Side-chain changes in a minibinder against an antirestriction protein

Target, the antirestriction protein: MTELVLLSPEEIQKMRYDSFNQADLKAFQSLQAADYPTYSIAMAHTLYMWENTLFHEARRLSDNYRGAGIWETKSGFFVLQSDDVFTCETGYGETFELNALEFSIVANLFALSKVSIMSLNKNRDVNRRAVFFSDYIKDVISKNRDILNTRAIYILID

Starting binder: MHEKVLEKLKQIKEELEAGNIKEAAELAEEIKEIMEANGVDMSRPHPYRQYIFLKAIIRAKAEGDPEYAEALDFFIEKEEELV

All structures and changes in binding were predicted by computation, and none was measured.

Round 1 made F75Y in helix 4 of the starting binder, the first reference, where F75 lay against target Y48. The variant's predicted association with the target was on par with the reference. Tyrosine kept the same contact, suggesting that its hydroxyl was tolerated but added little, and the mutation was set aside.

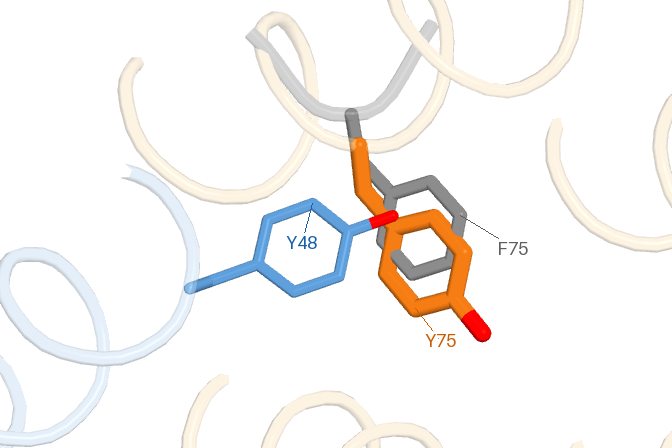
F75Y beside target Y48, with the old side chain in gray, the new one in orange and the target in blue. Here and below, any dashes link polar atoms that lie close in one sampled model; the text goes by what most predictions agree on, which may be fewer bonds.

Round 2 made F53I in helix 3, replacing a ring that rested on target A44, H45 and Y48. The result was a probable impairment. The variant could not be placed reliably on the target, perhaps because a short, branched side chain could not cover the same helical surface.

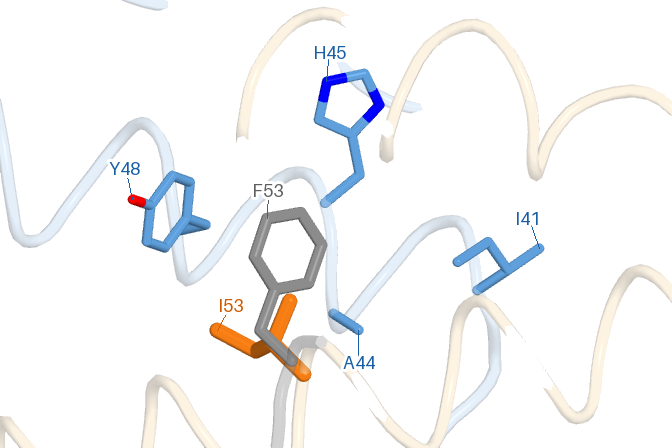
F53I with target I41, A44, H45 and Y48.

Round 3 combined E70N+F74V in helix 4. Binder E70 touched target H45 and hydrogen-bonded to N123, while F74 covered target Y48 and M49. The prediction was essentially no change in binding, and the reference stayed. N70 only grazed H45 and V74 kept just Y48, but new contacts elsewhere, including hydrogen bonds from the binder's own Y48 to the backbone of target D35 and Y36, may have compensated.

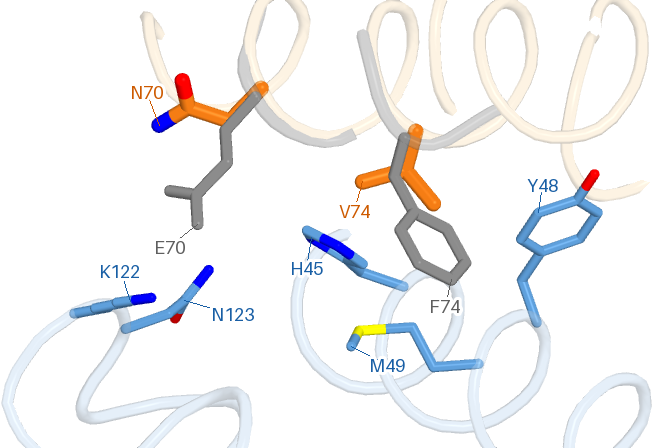
E70N+F74V with target H45, Y48, M49 and N123.

Round 4 tested I52L+F75Y, at positions touching target Y36 and Y48, respectively. The computed verdict was improvement, and this variant became the reference. Both contacts persisted, while binder A71 gained target I41 and binder E67 lost its hydrogen bond to target N123. Since F75Y alone had been neutral, the gain probably came from leucine, whose branching suits a helix better than that of isoleucine.

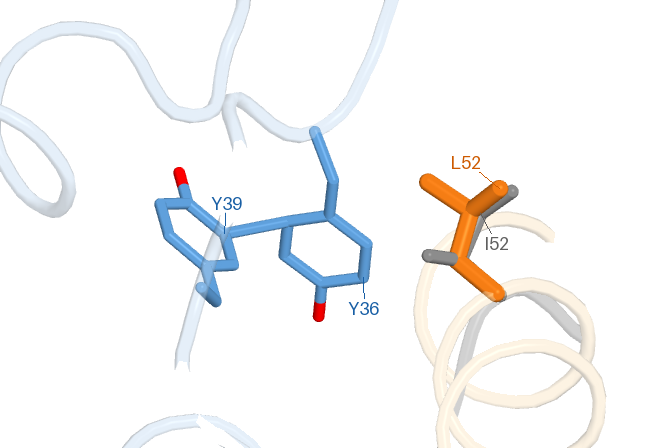
I52L with target Y36 and Y39.

Round 5 made K78H in helix 4, where lysine leaned on target Y48. Binding was expected to stay about the same, so K78 was retained. Histidine reached target N52 as well as Y48, but the added contact apparently contributed little.

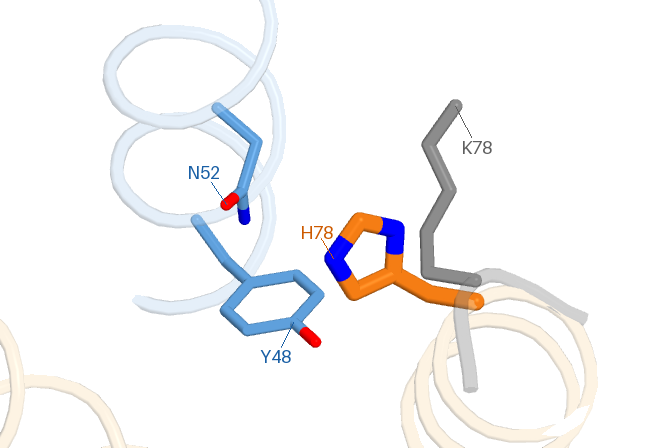
K78H with target Y48 and N52.

Round 6 introduced P45K+Y75H. Binder P45 brushed target Q32, and Y75 lay against target Y48. The model indicated impaired binding. K45 met Q32 more fully and H75 still touched Y48, so the contacts did not explain the decline.

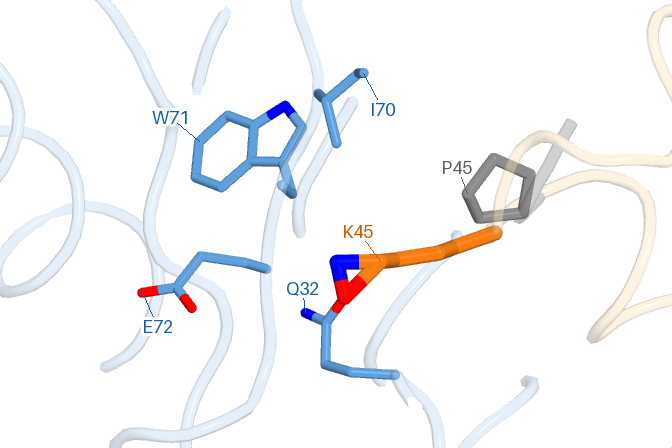
P45K with target Q32, I70, W71 and E72.

Round 7 paired F53M+K78V, replacing two residues that touched target Y48, with F53 also covering target A44 and H45. Predicted association was strongly disfavored relative to the reference. No dependable bound arrangement emerged. Together with round 2, this suggested a need for the ring at position 53, although K78V may have contributed.

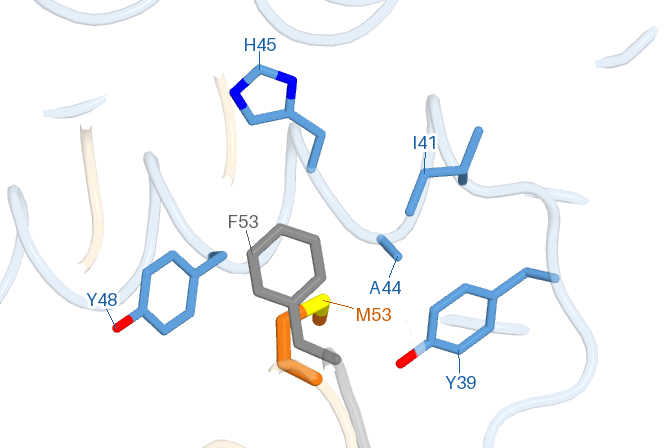
F53M with target Y39, I41, A44, H45 and Y48.

Round 8 made F74Y, altering the ring that covered target Y48 and M49. This was a probable improvement, and it was carried forward. Tyrosine kept both partners, so the contacts offered no clear cause. Its hydroxyl may have suited a partly exposed position while the ring preserved the packing.

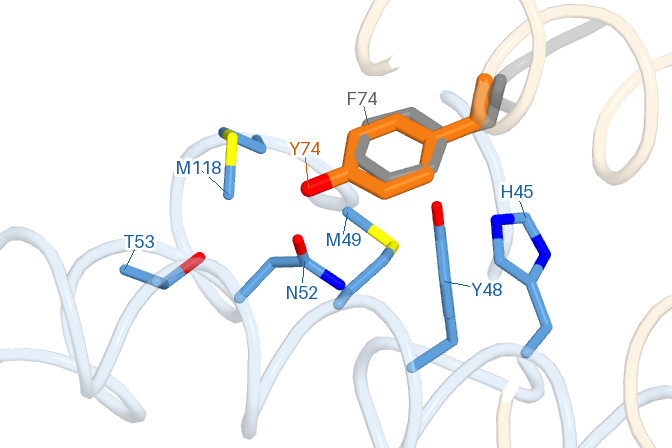
F74Y with target H45, Y48, M49 and N52.

Round 9 tested R49K+D65A. Binder R49 formed a salt bridge with target E51, while D65, in a loop, skimmed target I41. The pair gave a worse predicted binder. K49 lay against target Y36 instead of pairing with E51, and A65 had no lasting contact. The lost salt bridge was a plausible cause, though neither mutation was tested alone.

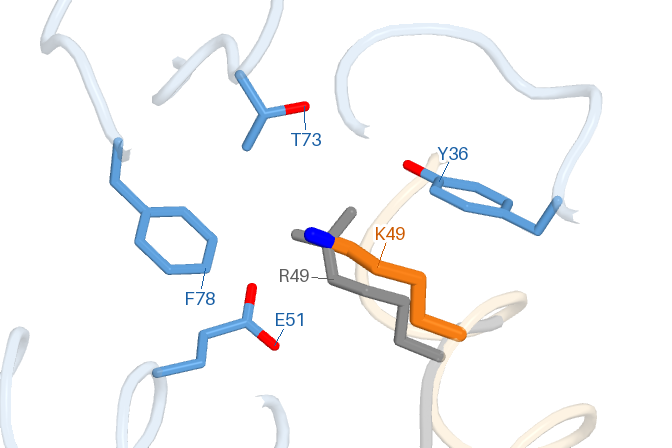
R49K with target Y36, E51, T73 and F78.

Round 10 introduced Y48K+E70D. Binder Y48 rested on target Y36, and binder E70 touched target H45 and hydrogen-bonded to N123. The modelled verdict was improvement, and both mutations entered the reference. K48 kept the Y36 contact, whereas the shorter D70 lost N123 and scarcely reached H45. A positive charge near target D35 may have helped, but the two effects could not be separated.

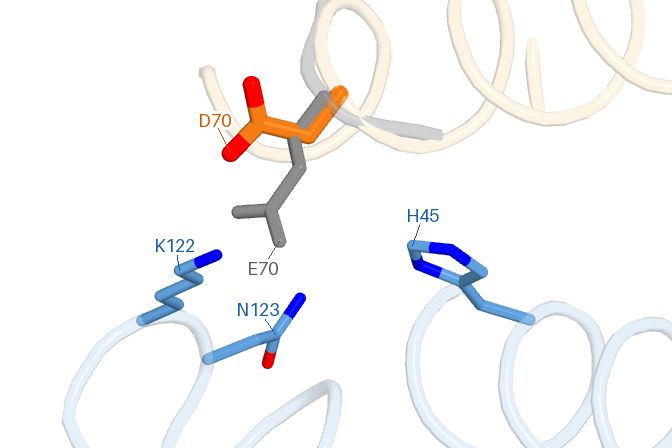
E70D with target H45, K122 and N123.

Round 11 combined R44L+A56L. Binder R44, in a loop, contacted target I70, and A56 in helix 3 lightly touched target Y39, I41 and A44. Binding was expected to be compromised. L44 nearly lost I70, while L56 pressed against target P37 and Y39. Binder L52 shifted from target Y36 to P37, and binder R59 lost its hydrogen bond to the Y39 backbone, suggesting a disturbed fit along this target loop.

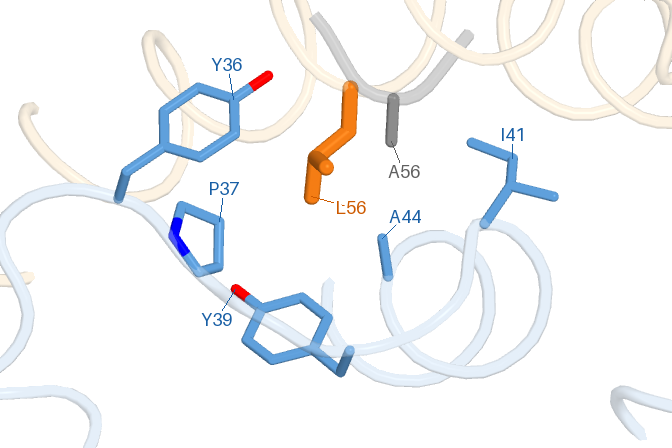
A56L with target Y36, P37, Y39, I41 and A44.

Round 12 made K48W+I57R in helix 3, where K48 lay on target Y36 and I57 just reached target I41. The model indicated severely impaired binding. It gave no trustworthy placement, leaving open whether the bulky tryptophan, the charged arginine or both were responsible.

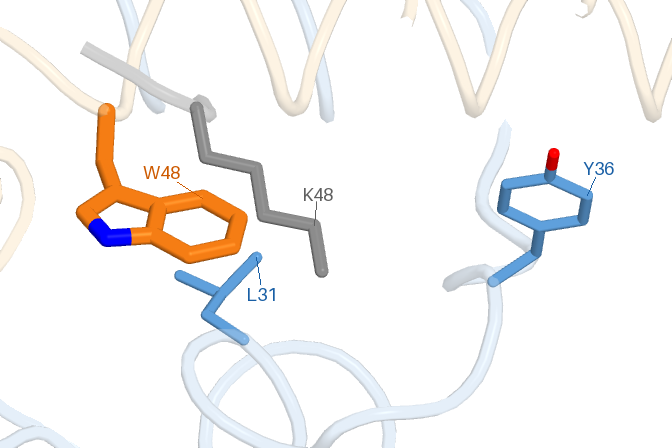
K48W with target L31 and Y36.

Round 13 tested P45V+E67M. In this reference, P45 grazed target Y36, while E67 touched target I41, hydrogen-bonded to N123 and sat near the similarly charged D125. Predicted association was strongly disfavored. V45 made no stable contact, and M67 only brushed those three target residues. Any relief of charge repulsion was apparently outweighed, perhaps by a poor fit of methionine or by losing proline at the start of helix 3.

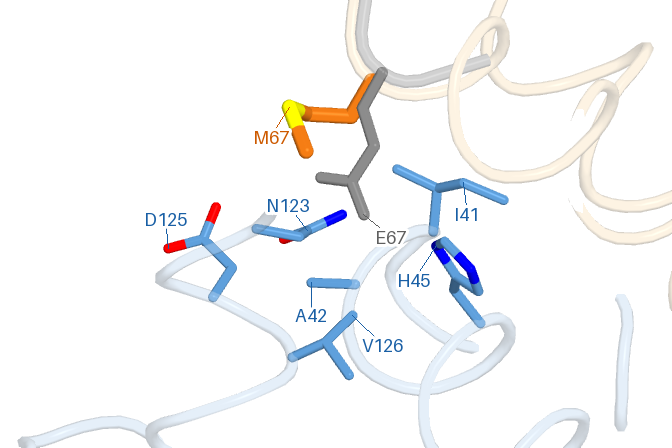
E67M with target I41, H45, N123 and D125.

Round 14 made A56L alone, enlarging the alanine that lightly touched target Y39, I41 and A44. The outcome was a probable impairment. Leucine again met target P37 and Y39, and binder L52 and Y74 gained target P37 and H45, respectively. Despite the added contacts, the site seemed too tight for leucine, which could also account for round 11.

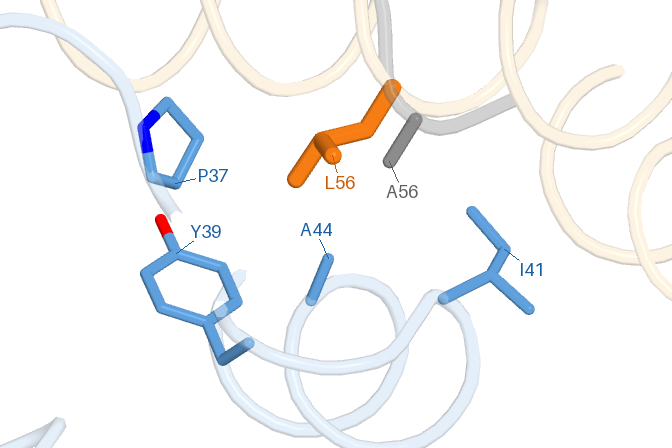
A56L with target P37, Y39, I41 and A44.

Round 15 made I57M, at a residue in only marginal contact with target I41. The prediction was a worse binder. Methionine touched I41 more fully, so lost contact was not the explanation. Isoleucine may instead have supported the packing of the binder's own helices.

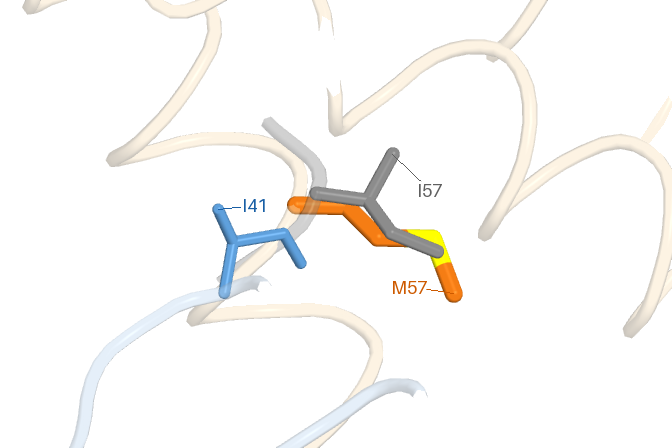
I57M with target I41.

Round 16 tried I57R, replacing the same isoleucine near target I41. The computed verdict was severe impairment. No reliable complex emerged, plausibly because a charge had entered a largely nonpolar site. This mutation was enough to account for round 12, leaving the effect of K48W unknown.

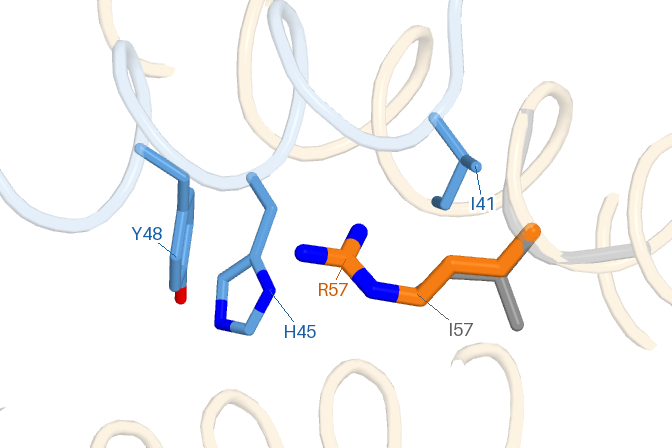
I57R laid onto the reference's pose, with target I41, H45 and Y48.

Round 17 combined H46R+E67G. Binder H46 hydrogen-bonded to target E51 and touched F55, while E67 contacted target I41 and N123 near the acidic D125. Binding was expected to improve, and both mutations were kept. R46 hydrogen-bonded to target N52 and retained F55, whereas G67 only skimmed I41. The longer reach of arginine, the removal of repulsion from D125, or both may have produced the gain.

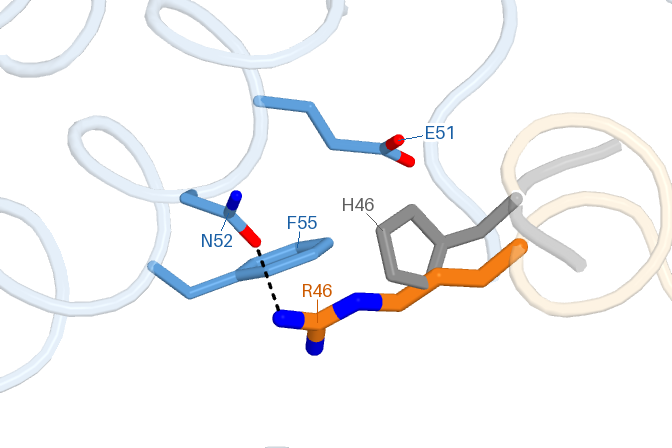
H46R with target E51, N52 and F55.

The best design carried H46R+Y48K+I52L+E67G+E70D+F74Y+F75Y. Its interface was modelled with confidence, and its predicted binding was far better than that of the starting binder.

Its sequence: MHEKVLEKLKQIKEELEAGNIKEAAELAEEIKEIMEANGVDMSRPRPKRQYLFLKAIIRAKAEGDPGYADALDYYIEKEEELV

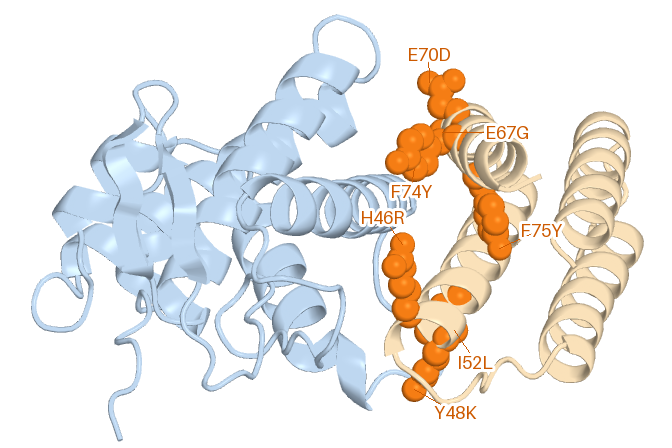
The whole final complex, with the target in pale blue, the binder in pale orange and the side chains that differ from the start as orange spheres.

Overall, the predictions favored an interface carried by binder helices 3 and 4, with aromatic side chains gathered around target Y48. These were phenylalanine at 53, tyrosine at 74, and either ring at 75. Along the target loop from D35 to Y39, they favored leucine at 52 and a small alanine at 56, with binder R59 hydrogen-bonding to the loop's backbone. Binder A60 and A71 lay close against target I41.

Around this center, the favored design placed binder R49 against target E51, K48 in a salt bridge with target D35, and R46 at target N52 and F55, with glycine at 67 and aspartate at 70. Support for these five choices came only from paired mutations. The predictions argued against removing the ring at 53, enlarging 56 to leucine, and replacing I57 with methionine or, especially, arginine.